Interviewer: The target is gamma-hexachlorocyclohexane dehydrochlorinase from Actinomycetes.

Target sequence: MTDSTELSRRIDELDSRAAILELGARYCLGIDRRDPSVFLSIWHEEAEYVVGRKNGRFKGLAELASALDFVANSYVSTHHWTTNHIIEFDSPDLARTVSDSFAICVTAEGSPCLVAATYDDECKRRDGQWKLHERVVSRWFISEPMDLALITPPPVRAQGH

Starting minibinder: SKFFGNIPLDEPGADLLERLIDKDEITVADAHRVIQALREHAPPSLAERTDALLKKLARAYGV

Co-folded model of the target and the binder:
Amino acid sequence: MTDSTELSRRIDELDSRAAILELGARYCLGIDRRDPSVFLSIWHEEAEYVVGRKNGRFKGLAELASALDFVANSYVSTHHWTTNHIIEFDSPDLARTVSDSFAICVTAEGSPCLVAATYDDECKRRDGQWKLHERVVSRWFISEPMDLALITPPPVRAQGH
Amino acid sequence: SKFFGNIPLDEPGADLLERLIDKDEITVADAHRVIQALREHAPPSLAERTDALLKKLARAYGV
Repeated sequence: MTDSTELSRRIDELDSRAAILELGARYCLGIDRRDPSVFLSIWHEEAEYVVGRKNGRFKGLAELASALDFVANSYVSTHHWTTNHIIEFDSPDLARTVSDSFAICVTAEGSPCLVAATYDDECKRRDGQWKLHERVVSRWFISEPMDLALITPPPVRAQGH
Repeated sequence: SKFFGNIPLDEPGADLLERLIDKDEITVADAHRVIQALREHAPPSLAERTDALLKKLARAYGV
């Protein structure tokens, strides 16, 4: 029979897993809605976001806000899916995760591109809050623009109001 | 002429930026800031080139 201390520890781990999964969802939502308040909420103040090559590094909240601007300037709309999460706890307040993503990214010319990537994350809990400390994005491919009819109305998400 | 850091906001500056991106010698954050400065301050004749630089940067470092 599990005692109350062990039950509390298991509940805390389940809550932590749910919170960590939601960071991935809020990453997608923050980017796809062009919403800096949602996007920045998932990162610790000193966090690093690394994409592509060695110099694809954004460190700290100011640079992370510029990463969102960079995506918004690169594509007129984006829609991300993230899946295949594996979460490993190094301690009650420290986790590493691996997950995958697909995204449809629409160019300025209106053509969709498919983007696939893997995320390697470090997550830390501080003051009861799980946030990303590091996300490393390893892209597998970005497609050529596809000749694909977009649904009307356009797939661009409404701004979060 | 106008500058962002040591990069002039004209065609030679766009050439320099492209070389820095190609050689992975500029951070994505700095390159993006230069591209924004080119959009805001460079002659309108550079608009197409500036858009091409943003596409290059996005493919190298983007989502």

Every structure and binding effect here is computed, not measured.

The first step is I26L, at a binder loop residue that only grazes target Asn55. Does it weaken or strengthen the predicted grip?

Designer: It weakens it greatly, and no reliable bound model emerges. So marginal a contact does not explain the loss.

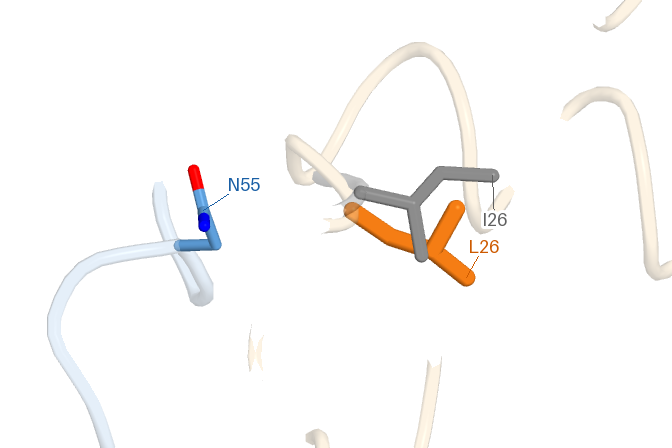
I26L overlaid on the earlier pose near target Asn55, with the old side chain gray, the new one orange and target residues blue. In every panel, a dashed line is a polar contact in that particular model; some don't hold up in repeat predictions, and the text doesn't count them.

Interviewer: Binder Ile21 hydrogen-bonds through its backbone to target Arg53, while binder Asp24 touches Arg53 and bonds to target Asn55. Is the target predicted to be bound less tightly after I21D+D24E?

Designer: Yes, far less tightly, with no dependable placement. A longer side chain at 24 may disturb the Asn55 bonds, but either replacement could be responsible.

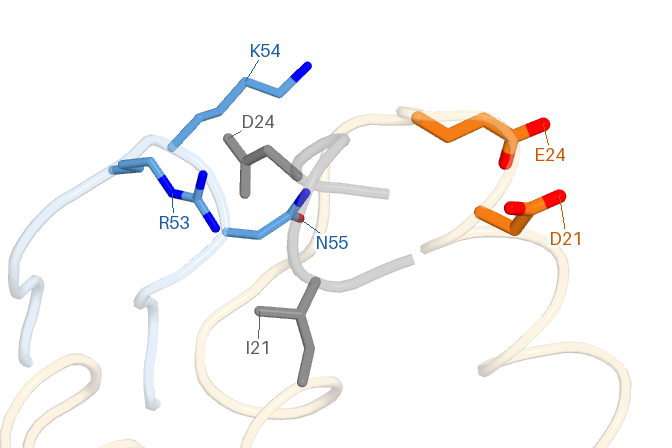
I21D+D24E overlaid on the earlier pose, with target Arg53, Lys54 and Asn55.

Interviewer: The binder's terminal Val63 rests against target Val71. Following V63E, how does modelled binding compare?

Designer: It is comparable, so the starting design remains the parent sequence. The glutamate hydrogen-bonds to target Tyr27 and Tyr119, perhaps just repaying the cost of taking its charge out of water.

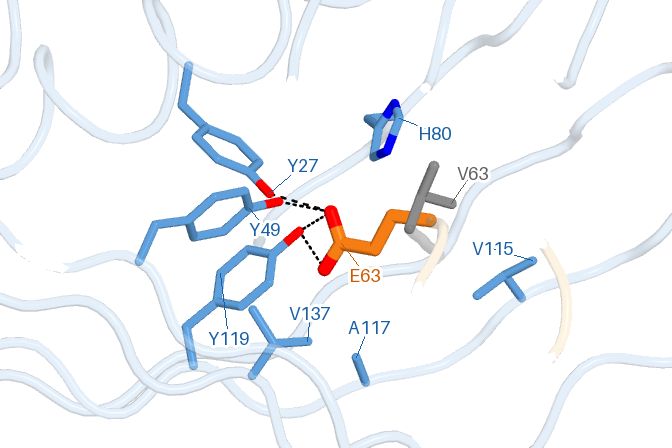
V63E with target residues including Tyr27 and Tyr119.

Interviewer: In the binder's third helix, Ala60 makes a backbone hydrogen bond to target Arg139. What happens to predicted affinity with A60K?

Designer: It rises, and A60K joins the parent sequence. Lys60 hardly reaches Arg139, but binder Asp24 gains a backbone bond to target Lys54, and binder His32 bonds to target Ser66, while contacts with target Arg53 disappear. The benefit may come indirectly, from a shift in seating.

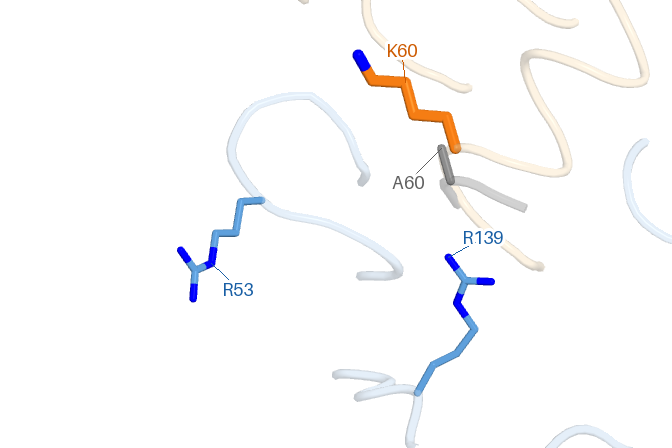
A60K with target Arg53 and Arg139.

Interviewer: Binder Tyr61, in the terminal loop, lies across target Val51, Gly52, Asn55 and Gly56. Does Y61W weaken or strengthen the modelled grip?

Designer: It weakens it. Tryptophan trades Gly52 for target Arg53, and binder Asp24 loses its bond to target Lys54. The larger ring may displace the neighbouring contacts.

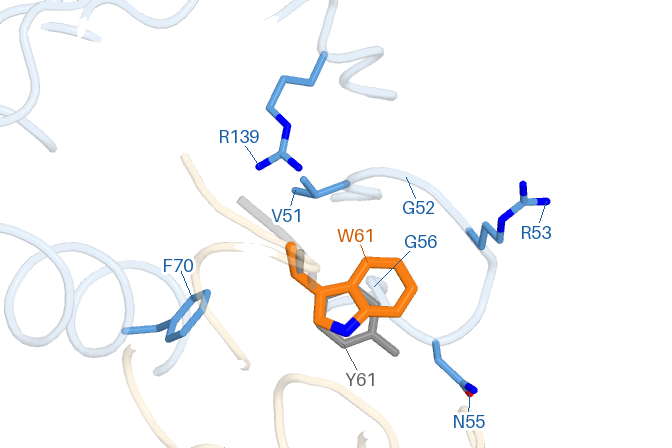
Y61W with target Val51, Gly52, Arg53, Asn55 and Gly56.

Interviewer: Binder Ile26 brushes target Asn55, and binder Lys55 forms a salt bridge with target Glu109. Should we expect looser binding after I26F+K55V?

Designer: Yes, the prediction is much looser, without a credible bound arrangement. Valine cannot keep the salt bridge, though the I26L result suggests that position 26 could also contribute.

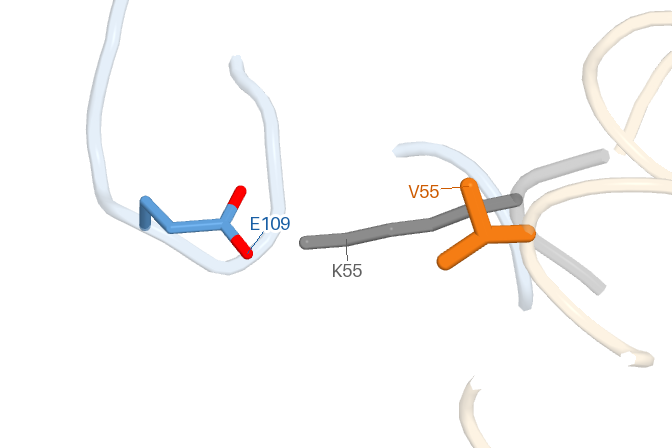
K55V overlaid on the earlier pose beside target Glu109.

Interviewer: In the binder's second helix, His32 bonds to target Ser66 and Asn73 and contacts Asp69 and Phe70. Binder Gly62 skims target Arg139. How does H32Y+G62D compare with the parent sequence?

Designer: It is predicted to bind better, and both replacements are kept. Tyr32 retains the packing and hydrogen-bonds to Asn73 and to Asp69's side chain and backbone. Binder Gln36 also bonds to Asp69. Binder Asp62 contacts target Val137 and bonds to the backbones of target Val51 and Arg139. The added bonds probably help, but neither replacement can take sole credit.

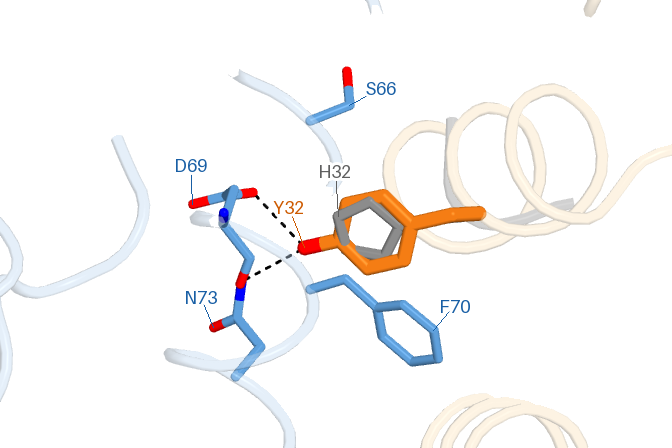
H32Y with target Ser66, Asp69, Phe70 and Asn73.

Interviewer: Binder loop residue Thr27 scarcely meets target Asn55. What does T27Q do to computed affinity?

Designer: It holds steady, so threonine stays. Glutamine rests against Asn55 and hydrogen-bonds to it, but restraining a flexible side chain may cancel the gain.

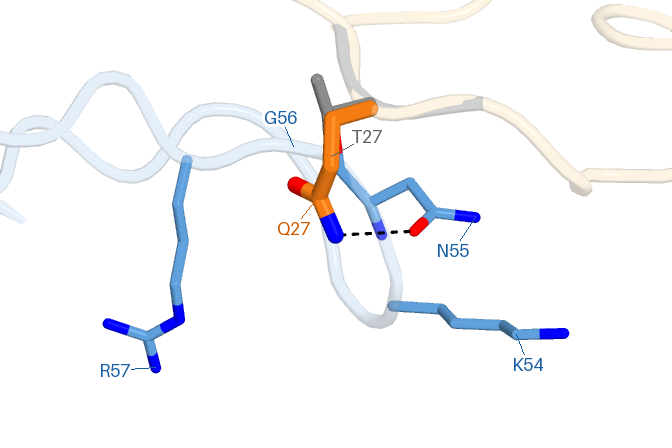
T27Q with target Lys54, Asn55, Gly56 and Arg57.

Interviewer: Binder Tyr61 still covers target Val51, Gly52, Asn55 and Gly56, with its backbone bonded to target Arg139. Does Y61V loosen or tighten the predicted grip?

Designer: It loosens it sharply. Valine keeps the backbone bond and touches target Val51 and Phe70, but leaves Gly52, Asn55 and Gly56. Binder Asp24 also loses a bond to Asn55. Valine seems too short to span this surface.

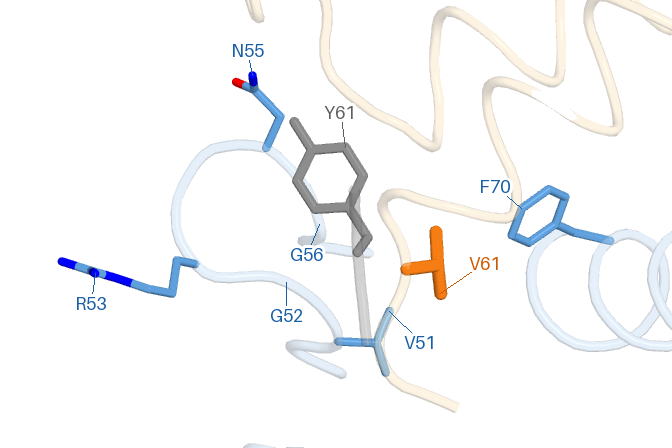
Y61V with target Val51, Gly52, Asn55, Gly56 and Phe70.

Interviewer: Y61E replaces that same ring over target Val51 and the glycines. Is modelled binding less tight?

Designer: Yes, by a wide margin, and the binder has no reliable position. Glycines leave backbone exposed for a flat ring to cover, a job that probably suits charged glutamate poorly.

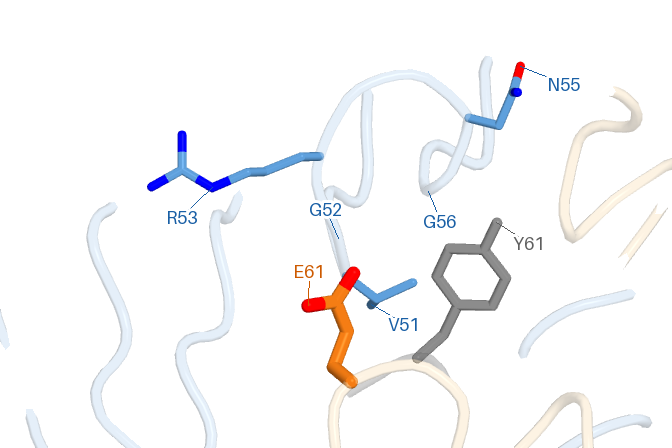
Y61E overlaid on the earlier pose, with target Val51, Gly52, Asn55 and Gly56.

Interviewer: Binder Val63 now nestles against target Val51, Phe70 and Val71. Following V63Q, how does binding compare with the parent sequence?

Designer: It is predicted to be far worse, with no trustworthy complex. A polar amide may suit this greasy patch badly. Glutamate is tolerated in the starting design, but there valine is less engaged and glutamate finds other partners, so context may matter.

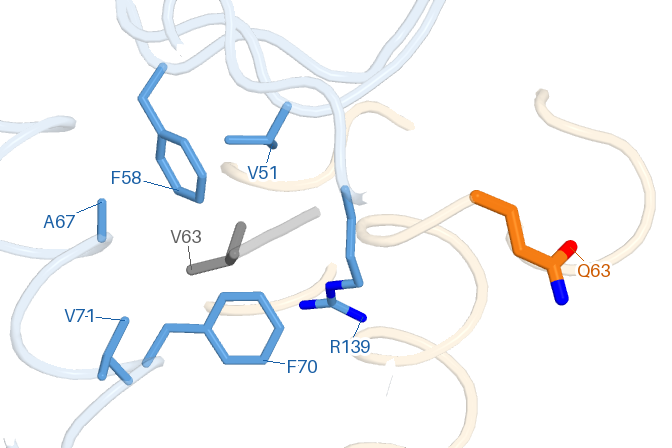
V63Q overlaid on the earlier pose, with target Val51, Phe70 and Val71.

Interviewer: Ala29, in the binder's second helix, contacts target Phe58 and Glu63. What happens to predicted affinity with A29L?

Designer: It rises, and A29L is carried forward. Leucine keeps both partners, while binder Val28 regains target Phe70 and binder Leu54 reaches target Ser74. The larger nonpolar side chain probably fills the space beside Phe58 better.

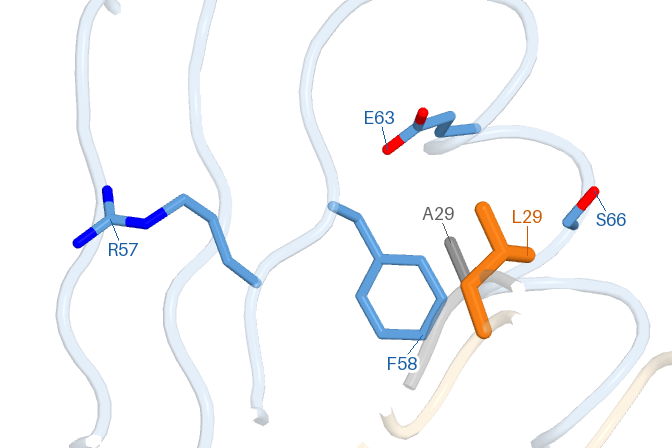
A29L with target Arg57, Phe58, Glu63 and Ser66.

Interviewer: Binder Asp24 bonds to target Lys54 and Asn55, and binder Leu29 leans on target Phe58 and Glu63. Does D24Y+L29R weaken or strengthen the computed grip?

Designer: It weakens it severely, leaving no convincing placement. Arginine could in principle pair with Glu63, but losing leucine's packing, aspartate's side-chain bond or both may matter more.

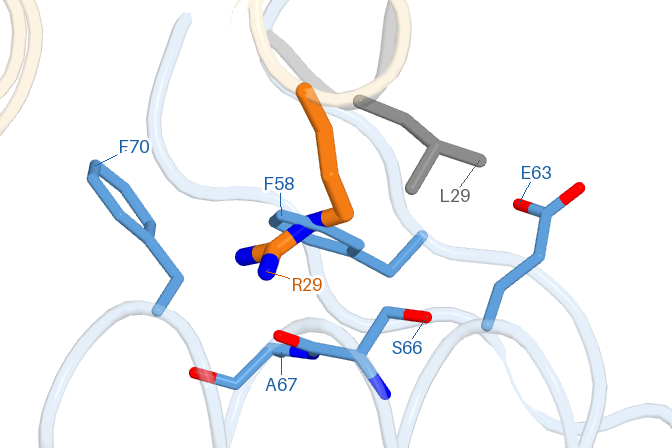
L29R overlaid on the earlier pose, with target Phe58, Glu63 and Phe70.

Interviewer: Binder Tyr32 bonds to target Asp69 and Asn73 while lying against Phe70, and binder Lys60 grazes target Arg139. Is the target held less tightly after Y32F+K60Y?

Designer: Yes, less tightly in the prediction. Phe32 keeps the ring contacts without the hydrogen bonds, and Tyr60 settles against target Arg53. The missing hydroxyl is a plausible cause, though the pair does not isolate it.

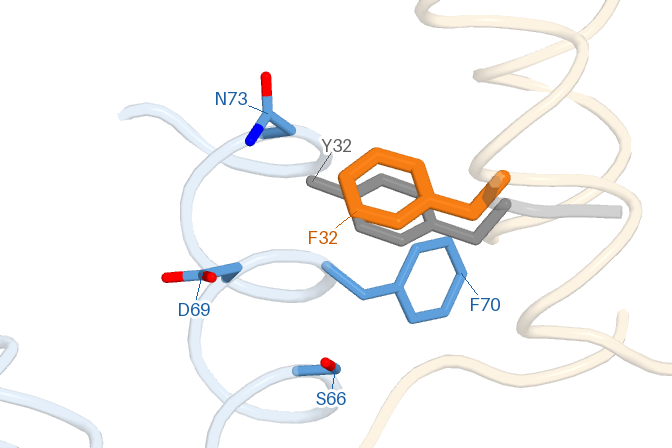
Y32F with target Ser66, Asp69, Phe70 and Asn73.

Interviewer: D24I alone changes the binder loop residue that bonds to target Lys54 and Asn55. How does it compare with the parent sequence?

Designer: Modelled binding is much worse, and no dependable pose appears. Isoleucine's side chain cannot hydrogen-bond to Asn55, and its branching may also distort the loop.

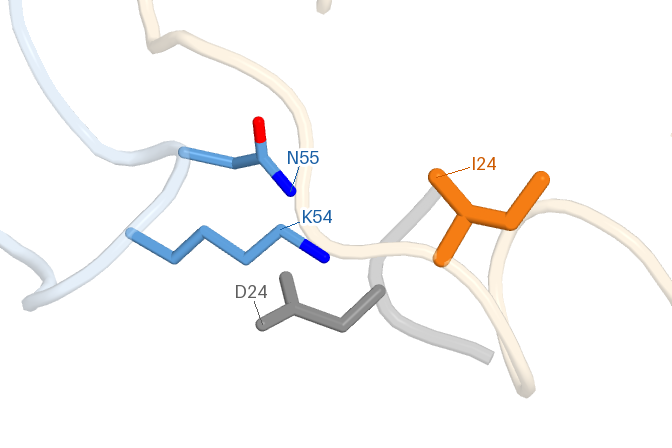
D24I overlaid on the earlier pose, with target Lys54 and Asn55.

Interviewer: Y32W+R39N changes binder Tyr32, bonded to target Asp69 and Asn73, and binder Arg39, which just brushes Asn73. What happens to expected affinity?

Designer: It falls. Trp32 touches target Asp69, Phe70 and Asn73 without tyrosine's hydrogen bonds, and Asn39 makes no lasting contact. Extra ring area seems not to replace those bonds, although R39N may share the blame.

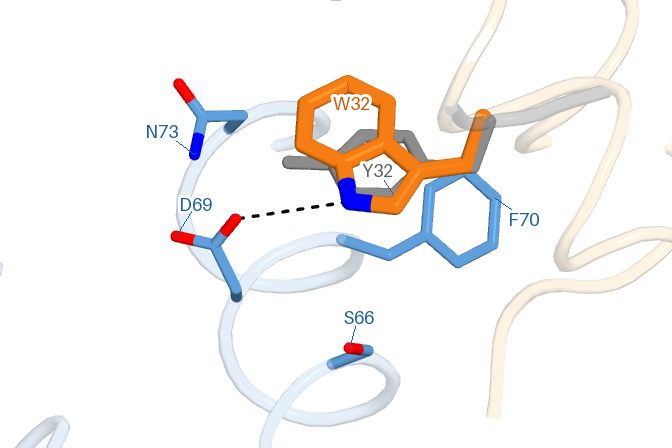
Y32W with target Ser66, Asp69, Phe70 and Asn73.

Interviewer: Y32D replaces only that tyrosine, which lies against target Asp69 and Phe70. Is the predicted grip weaker or stronger?

Designer: Far weaker, with no reliable bound structure. Aspartate removes the ring and would probably place a negative charge beside the similarly charged Asp69.

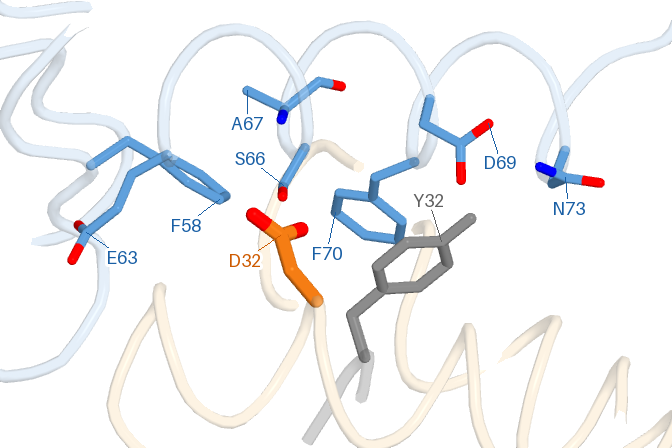
Y32D overlaid on the earlier pose, with target Asp69, Phe70 and Asn73.

Interviewer: I26M+Y32R alters the binder's faint contact with target Asn55 and its ring on target Asp69 and Phe70. Is computed binding less tight?

Designer: Yes, much less, and the placement is uncertain. Arginine complements Asp69 in charge but may not match tyrosine's shape. Position 26 is sensitive too, so the cause is unresolved.

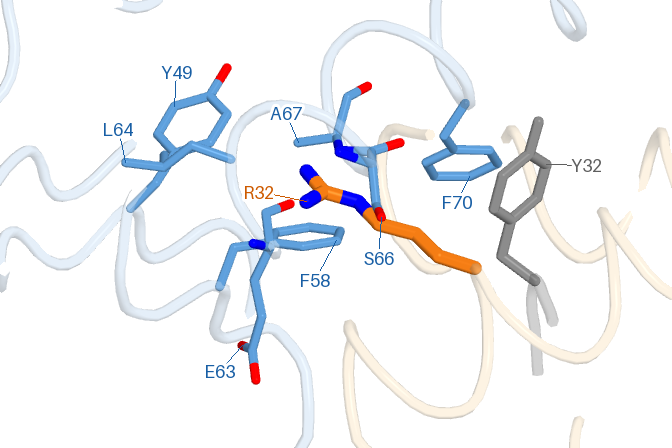
Y32R overlaid on the earlier pose, with target Phe58, Glu63, Ser66 and Phe70.

Interviewer: Y32N puts a neutral amide where binder Tyr32 bonds to target Asp69 and Asn73. How does it compare with the parent sequence?

Designer: It is predicted to bind far worse. Asn32 touches only target Phe70, and binder Gln36 loses its bond to Asp69. Polarity without tyrosine's reach appears insufficient.

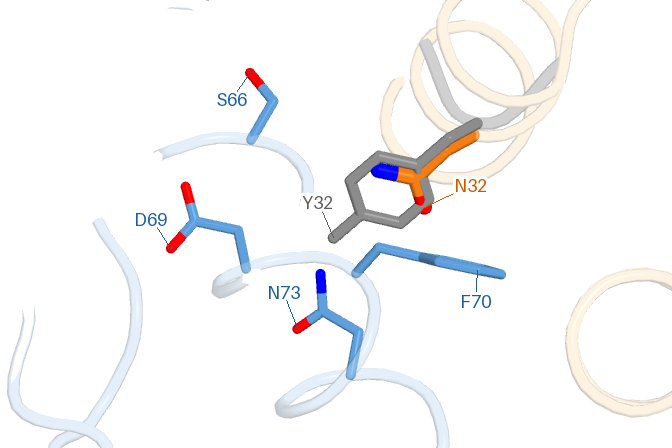
Y32N with target Ser66, Asp69, Phe70 and Asn73.

Interviewer: Which design is best overall?

Designer: The one carrying A29L+H32Y+A60K+G62D. Its interface is confidently modelled, and its predicted binding is far better than the starting design's.

Final sequence: SKFFGNIPLDEPGADLLERLIDKDEITVLDAYRVIQALREHAPPSLAERTDALLKKLARKYDV

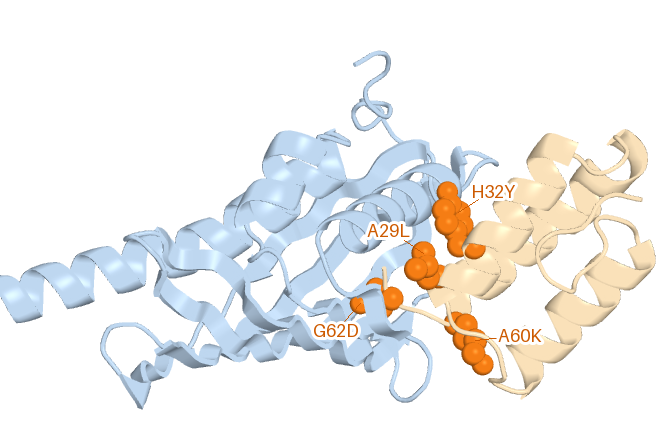
The final complex, with the target pale blue, the binder pale orange and side chains that differ from the start as orange spheres.

Interviewer: What does this target want from a binder?

Designer: The predictions favor nonpolar packing edged with well-placed hydrogen bonds. Binder Val28, Leu54, Leu57, Ala58 and Val63 gather around target Phe70, and leucine at binder position 29 suits target Phe58.

They also favor tyrosine at binder positions 32 and 61, the first reaching target Asp69 and Asn73, the second covering target Val51 and the nearby glycines. Binder Asp24 holds target Lys54 and Asn55, and binder Asp62 forms a salt bridge with target Arg139 in the final model, though its separate value is untested. Binder Ile26 and Lys60 are worth keeping despite making little contact.

Avoid shortening either tyrosine, enlarging the ring at 61, making position 24 hydrophobic or putting glutamine at 63. An extra hydrogen bond, as at binder position 27, need not improve predicted binding.